# Tuning a nanobody against a TfoX N-terminal domain protein

The target is a bacterial TfoX N-terminal domain-containing protein.

Target sequence: MPKDTFKDYVLEQLSAVPEVHCRPMFSGYGLYLGKNFFGIISDAQLYFRTDDMTSQRYKIAGMKPFAPSDKQVLKNYYEVPVEVLEDRNSLETWAREAASLE

Starting nanobody, numbered sequentially along the chain: QWQLVESGGGLVQAGGSLRLSCTASGFDVRYYIMAWYRQTAGNEREWVAFILPGGDTLYAKSVKGRFTISRDNAKNTVYLQMNSLKPEDTAVYYCATGEGAGFRPSDYDYWGQGTPVTVSS

Modelled complex:
Amino acid sequence: MPKDTFKDYVLEQLSAVPEVHCRPMFSGYGLYLGKNFFGIISDAQLYFRTDDMTSQRYKIAGMKPFAPSDKQVLKNYYEVPVEVLEDRNSLETWAREAASLE
Amino acid sequence: QWQLVESGGGLVQAGGSLRLSCTASGFDVRYYIMAWYRQTAGNEREWVAFILPGGDTLYAKSVKGRFTISRDNAKNTVYLQMNSLKPEDTAVYYCATGEGAGFRPSDYDYWGQGTPVTVSS
């Protein structure tokens, strides 16, 4: 049963990045580069892992952290801007940055 | 082999506190979602909390504000600090991990043996 055309779109946009894969997570997907968890897909939105430094360009783009419920926010996972998602070169750069965090 | 070993369970009066530990071997807890579950007799395992790479945490509604999950990367250990304990918190507590996460036990590949917690009134 096909369930998530957005997940397939994200994986296609990242197809040039070797060892990217996903596993079910919550009501969506977790994204891995090799062994490194770097992102979340939920409700047709993409979020990448950040730290205090890397989150700045997400914030400048007006992006918000992932909120899986009304009262809980994952402060180190920010929505990827649509213009980044739609540009494979930008998306690859941001994904590799997210996967490189300690 | 990936292994998880829980400890710290015991008997405590309602309103009391316990700290559970989950020590991992064979992998680095920094890179994986680590979760706590609990189980009462005759029931399925119930999700309690998890911690993500980067340190973000999420809690079941029934424990939010009372329980805190944390991680010590140097000791390769995850903790569950349980405060304001209630008799309904009585269960066997398990830690779990894998290359996925969800609220269902089937979303996790590796489990500890469990540590029993009894909260008396």

All structures and binding outcomes here are a model's predictions about the interface, not measurements.

## CDR3 and the rim of the interface

Problem 1. How do Y31A in CDR1 and A101W in CDR3 affect the starting design, the first incumbent?

Solution. The pair is predicted to impair binding and is dropped. Binder Y31 only brushes target K35, N36 and F37, whereas A31 makes backbone hydrogen bonds to target R23 and Y32. Binder A101 bonds backbone to backbone with target P24, M25 and F26; W101 keeps the F26 bond and lies against M25, F26 and P68. The nanobody shifts, and its I33 leaves target M25 and F37. Tryptophan's bulk may cause the move, but neither mutation is tested alone.

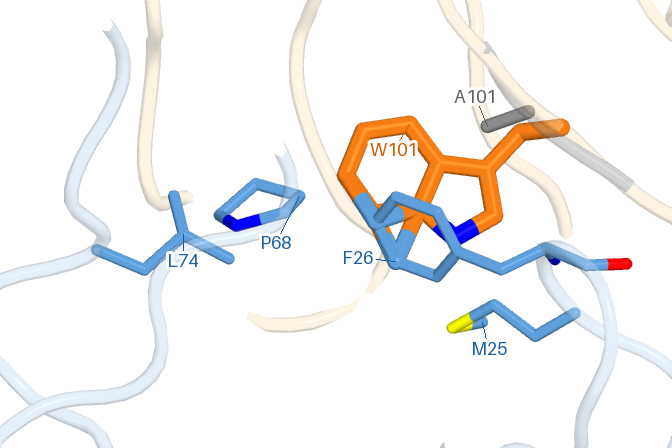
A101W near target M25, F26, P68 and L74, with the old binder laid onto the new pose (old side chain gray, new one orange, target residues blue). In every panel, a dashed line is a polar contact in that particular model; only those that persist from model to model count as bonds in the text.

Problem 2. What follows from R30E in CDR1 with T57L in CDR2?

Solution. Predicted binding is impaired, so the incumbent stays. Binder R30 grazes target E102, and binder T57 grazes target Q72 and L74; neither replacement holds a steady contact. Binder L58 also loses target F26. Repulsion between the new glutamate and target E102 is one plausible contributor.

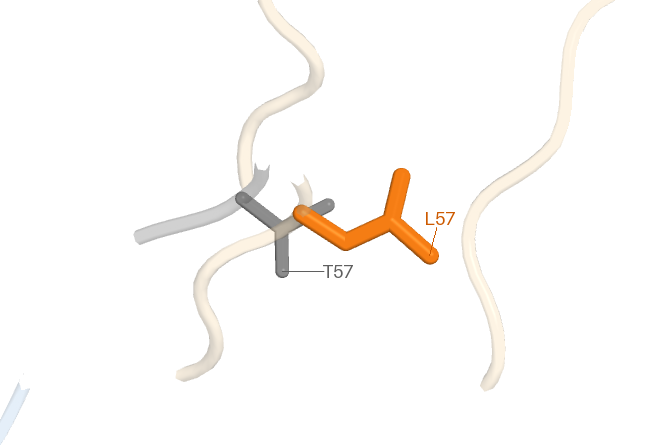
T57L, with no target residue near enough to draw.

Problem 3. Do D28T in CDR1 and R104D in CDR3 make a difference?

Solution. This step is predicted to leave binding about the same and is not adopted. Neither position steadily touches the target before or after, which may explain why the charge changes matter so little.

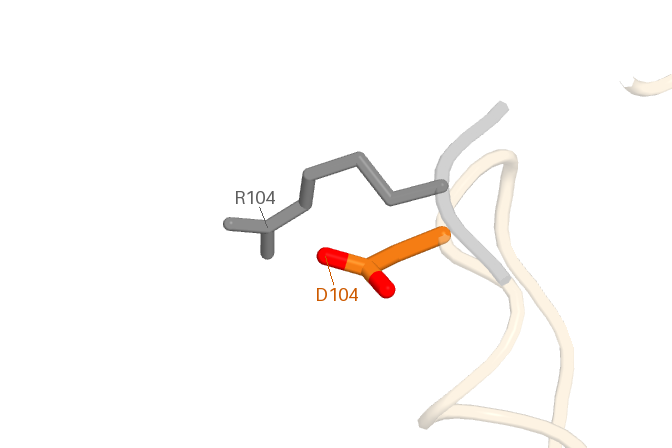
R104D, with no target residue within drawing distance.

## CDR2 and the target's aromatic patch

Problem 4. What happens when G54H in CDR2 accompanies F103V in CDR3?

Solution. Together they are predicted to impair binding severely and are discarded. In the incumbent, G54 makes a backbone hydrogen bond to target N76, and F103 rests on target F26. The variant cannot be placed reliably, so its contacts are unknown. Histidine may crowd a space suited to glycine, while valine offers less surface than an aromatic ring.

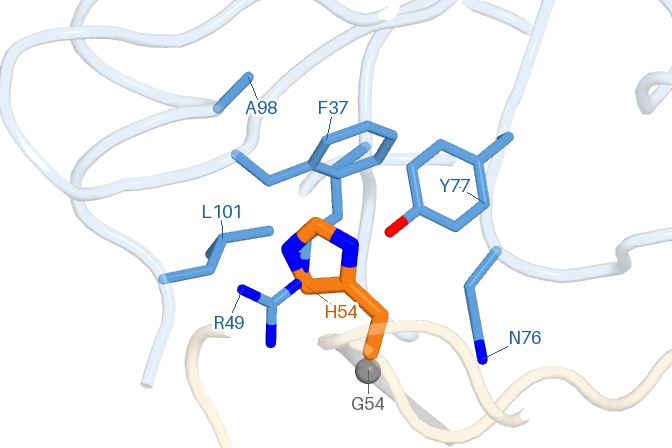
G54H laid onto the earlier design's pose, with target F37, R49, N76, Y77, A98 and L101.

Problem 5. How does the single CDR2 mutation L52F fare?

Solution. L52F is predicted to improve binding and becomes the incumbent. Leucine contacts target M25 and Y77; phenylalanine keeps Y77 and trades M25 for F37 and L74. The larger ring probably fills this aromatic, hydrophobic patch better, outweighing the loss of binder L58's contact with target F26 and binder A101's backbone bond to target M25.

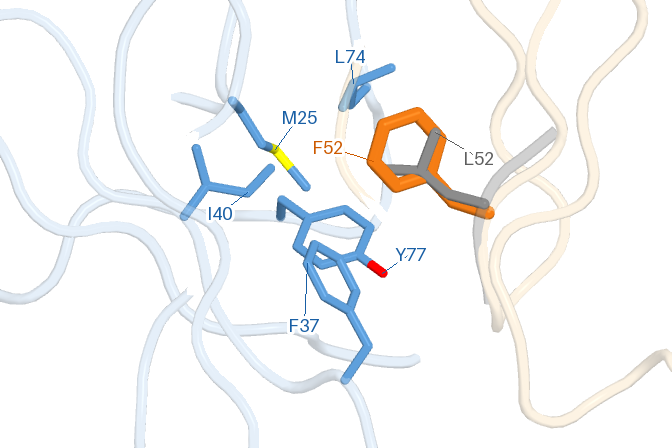
L52F among target M25, F37, I40, L74 and Y77.

Problem 6. What comes of R30H in CDR1 and F52Q in CDR2?

Solution. A large impairment of binding is predicted, and the incumbent stands. Its R30 lightly touches target E102, and its F52 nestles against target F37, L74 and Y77. The variant has no dependable placement. Polar glutamine seems a poor match for that patch, although R30H may contribute.

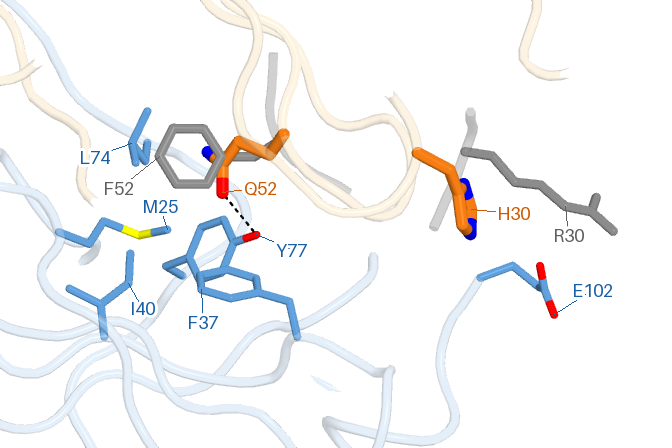
F52Q and R30H, with target M25, F37, I40, L74, Y77 and E102.

## CDR1 beside target K35 and F37

Problem 7. What is the effect of the CDR1 mutations D28T and Y32I?

Solution. They are predicted to improve binding, and both join L52F in the incumbent. Binder position 28 still has no steady contact, and I32 only skims target K35, against which the tyrosine rested. The gains lie elsewhere: binder Y31 meets target N36 and bonds backbone to backbone with target F37, while binder F52 reaches target F26. The smaller residue at 32 may let its neighbours settle, but Y32I is never isolated.

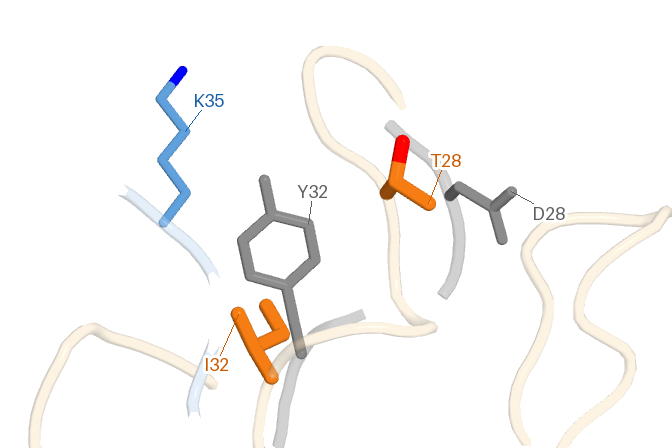
Y32I and D28T, with target K35.

Problem 8. How does the design respond to I33S in CDR1?

Solution. This mutation is predicted to impair binding greatly and is rejected. Isoleucine leans on target F37, whereas serine merely grazes target M25. Binder F52 gains target I40 but loses F26, and binder Y31 loses a hydrogen bond to target E102. Position 33 appears to need hydrophobic bulk that also supports nearby contacts.

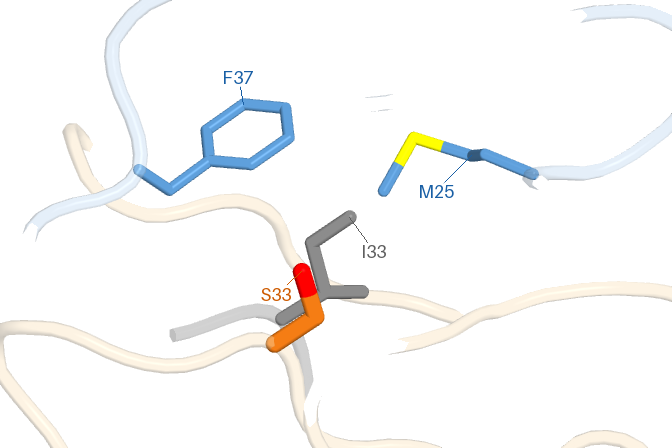
I33S beside target M25 and F37.

## Polar contacts at target N76 and R23

Problem 9. What does D56F do in CDR2?

Solution. Predicted binding is sharply impaired, so D56 stays. The aspartate lies along target L74 through Y77, hydrogen bonding to the backbone of K75 and N76 and to the N76 side chain. No reliable arrangement emerges for the variant. Phenylalanine's side chain cannot make those bonds, and it may also be too large.

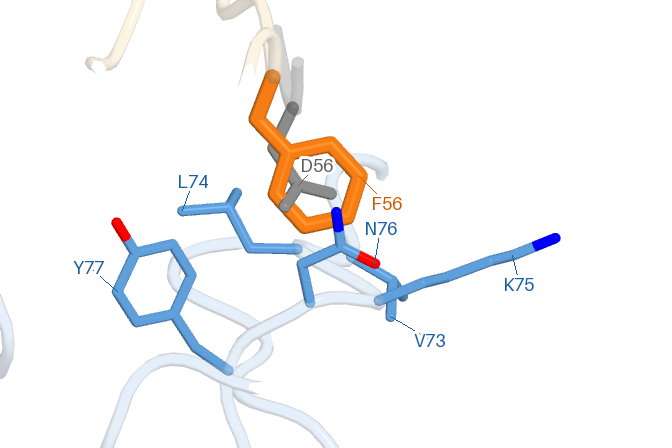
D56F beside target V73, L74, K75, N76 and Y77.

Problem 10. Where do G54E in CDR2 and E99Y in CDR3 lead?

Solution. The step is predicted to impair binding heavily and is set aside. The incumbent's G54 bonds through its backbone to target N76, and its E99 forms a salt bridge with target R23. The variant's position is uncertain. Tyrosine cannot supply that charge pairing and glutamate may not fit at 54, so either could be responsible.

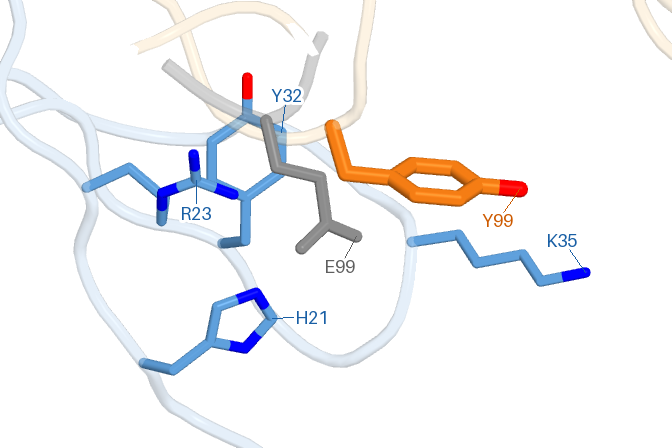
E99Y near target H21, R23, Y32 and K35.

## CDR2 and CDR3 around target F26

Problem 11. What results from F52L in CDR2 plus A101G in CDR3?

Solution. The combination is predicted to impair binding strongly and is not kept. Binder L52 retains target F37 and Y77 but lacks the ring's contacts with F26 and L74. Binder A101 touches target M25 and bonds to the F26 backbone, whereas G101 only brushes target P24, M25, F26 and Y32. Trimming both side chains plausibly loosens the hold around target F26.

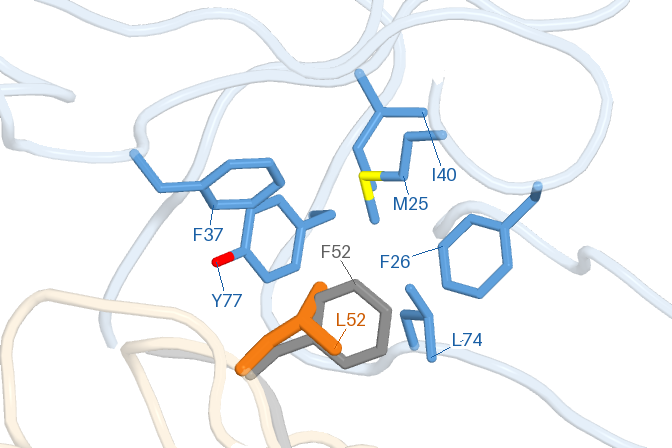
F52L among target M25, F26, F37, I40, L74 and Y77.

Problem 12. How do the CDR2 mutations F52S and G54Q compare with the incumbent?

Solution. They are predicted to impair binding by a wide margin, and neither is retained. Binder F52 spans target F26, F37, L74 and Y77, and binder G54 bonds to target N76. The variant yields no trustworthy contacts, but it may leave a hollow at 52 while crowding 54.

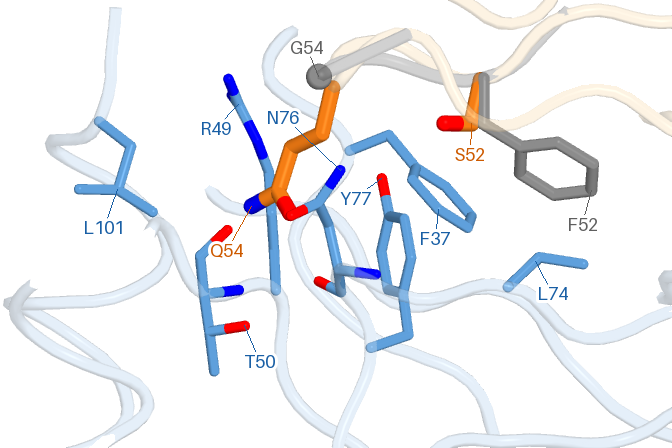
F52S and G54Q laid onto the earlier design's pose, with target F37, R49, T50, L74, N76, Y77 and L101.

Problem 13. What about A101G with Y108W, both in CDR3?

Solution. Binding is predicted to improve, and both mutations enter the incumbent. G101 gives up alanine's contact with target M25 but keeps the backbone bond to F26, and binder G100 gains a backbone hydrogen bond to target Y32. Neither residue at binder position 108 steadily touches the target, so contacts do not explain any part it plays. Glycine may help the loop adjust. Its presence here also suggests that step 11 suffers from F52L, alone or in combination.

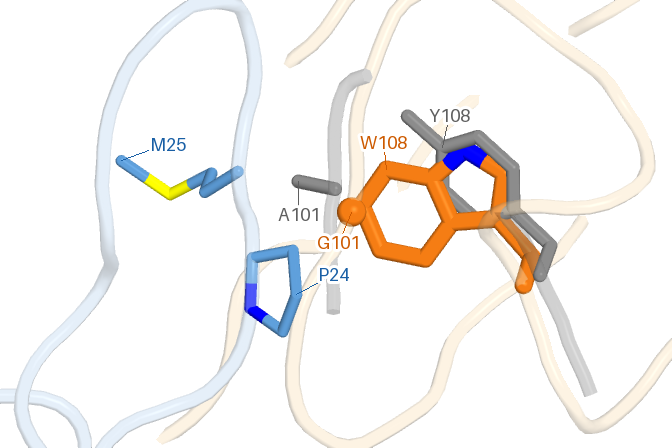
A101G and Y108W, with target P24 and M25.

## The hydrophobic centre and its polar flanks

Problem 14. What happens with I33V in CDR1 and F52I in CDR2?

Solution. The pair is predicted to impair binding severely, leaving the incumbent in place. Binder position 33 switches from target F37 to M25. I52 keeps only target Y77, losing F26, F37 and L74. Both positions thus release F37, which suggests that size and shape matter here as well as hydrophobicity.

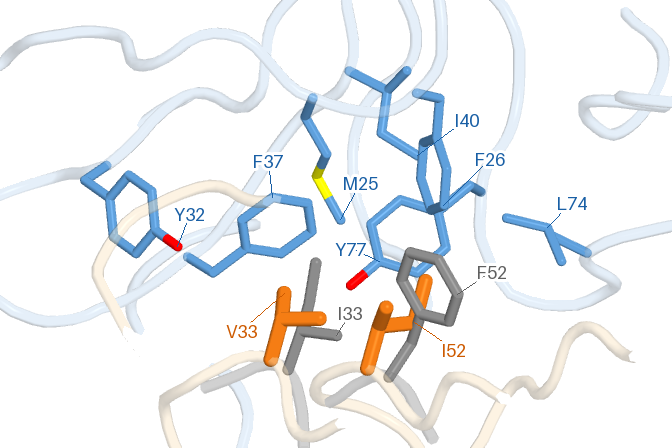
F52I and I33V, with target M25, F26, Y32, F37, I40, L74 and Y77.

Problem 15. How do G54R in CDR2 and E99T in CDR3 turn out?

Solution. Predicted binding is greatly impaired, and both are dropped. Binder G54 bonds to target N76, while binder E99 lies against target R23 and Y32, holding R23 by a salt bridge and a backbone hydrogen bond. The variant cannot be positioned with confidence. As in step 10, added bulk at 54 and lost charge at 99 are both candidate causes.

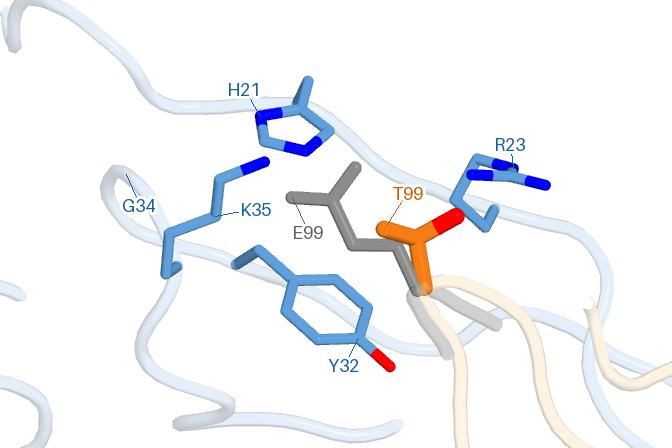
E99T laid onto the earlier design's pose, with target H21, R23, Y32, G34 and K35.

Problem 16. What do I33L in CDR1 and F103L in CDR3 bring?

Solution. They are predicted to impair binding, so the incumbent remains. L103 still touches target F26, as phenylalanine does, but L33 trades target F37 for M25. Binder Y31 loses its hydrogen bond to target E102, and new contacts elsewhere apparently do not compensate. Leucine matches isoleucine in size, so branching may matter at 33, though F103L could share the cost.

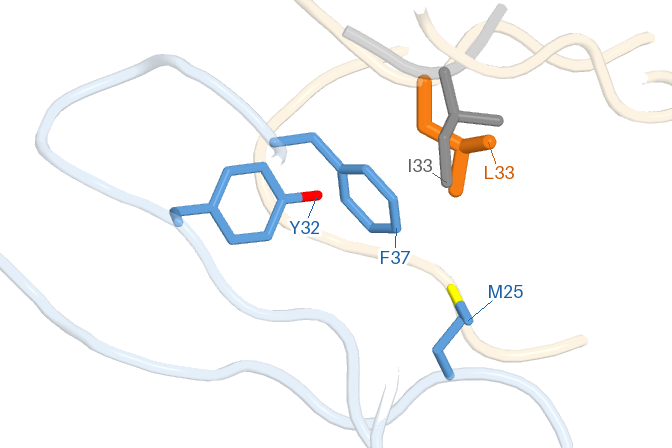
I33L near target M25, Y32 and F37.

## CDR2 along the target's Q72 loop

Problem 17. What is the outcome of I33S in CDR1 with L58A in CDR2?

Solution. A large impairment of binding is predicted, and the step is rejected. S33 again loses target F37 and only skims M25. Binder L58 covers target P68, Q72 and L74, whereas alanine scarcely reaches Q72. Because I33S alone is very costly in step 8, the share due to L58A is unclear.

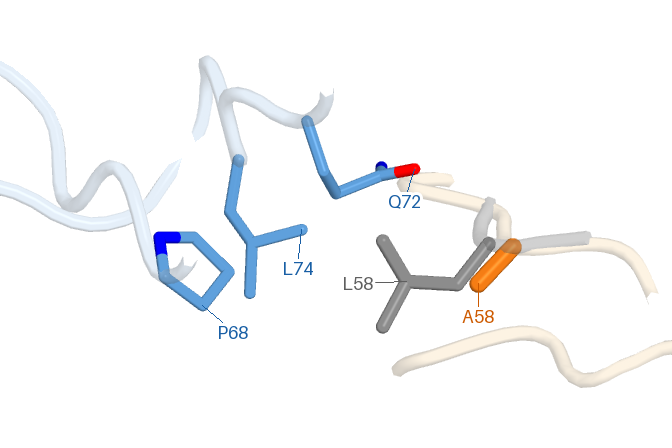
L58A beside target P68, Q72 and L74.

Problem 18. How does CDR2 take D56Y and L58I?

Solution. These mutations are predicted to impair binding strongly and are not adopted. Binder D56 hydrogen bonds to target K75 and N76, and binder L58 sits against target P68, Q72 and L74. The variant finds no convincing placement. The resemblance to step 9 suggests that an aromatic ring at 56 is the main trouble, while L58I remains untested alone.

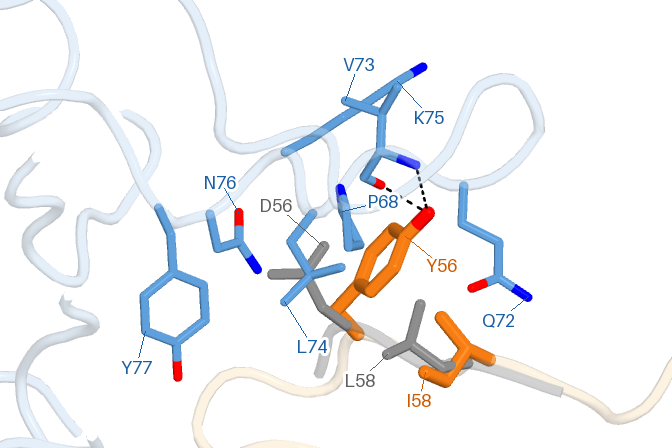
D56Y and L58I, with target P68, Q72, V73, L74, K75, N76 and Y77.

## The interface as a whole

The best design comes from step 13 and carries D28T, Y32I, L52F, A101G and Y108W. Together they are predicted to improve binding greatly over the start, with a confidently modelled interface.

Final sequence: QWQLVESGGGLVQAGGSLRLSCTASGFTVRYIIMAWYRQTAGNEREWVAFIFPGGDTLYAKSVKGRFTISRDNAKNTVYLQMNSLKPEDTAVYYCATGEGGGFRPSDWDYWGQGTPVTVSS

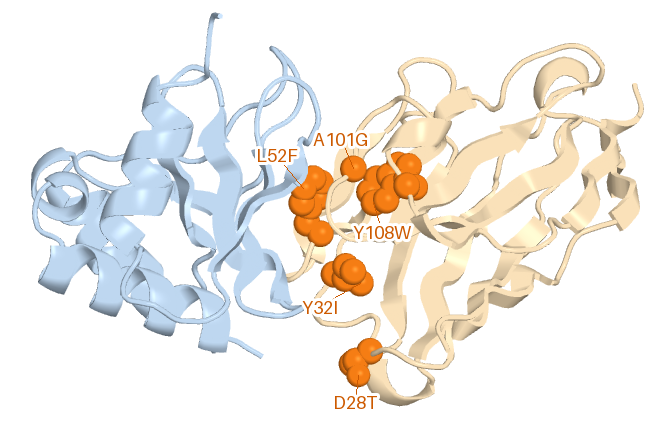
The final complex, with the target pale blue, the binder pale orange and side chains that differ from the start as orange spheres.

The predictions favor a closely fitted hydrophobic centre. Binder position 52 does best with phenylalanine, spanning target F26, F37, L74 and Y77, and position 33 with isoleucine against target F37. Binder F50 and F103 add aromatic contacts with target F26, while L58 covers target P68, Q72 and L74.

Around this centre, the favored design pairs polar groups. Binder D56 bonds to target K75 and N76, acidic binder E99 and D109 meet target R23, and binder R30 and Y31 engage target E102. Binder glycines at 54, 100 and 101 supply backbone hydrogen bonds.

The clearest changes to avoid are serine at 33 and an aromatic ring at 56. The predictions also disfavor shrinking F52, adding a side chain at 54, placing tryptophan at 101, and removing or reversing the charges at 30 and 99, although those lessons rest largely on paired mutations.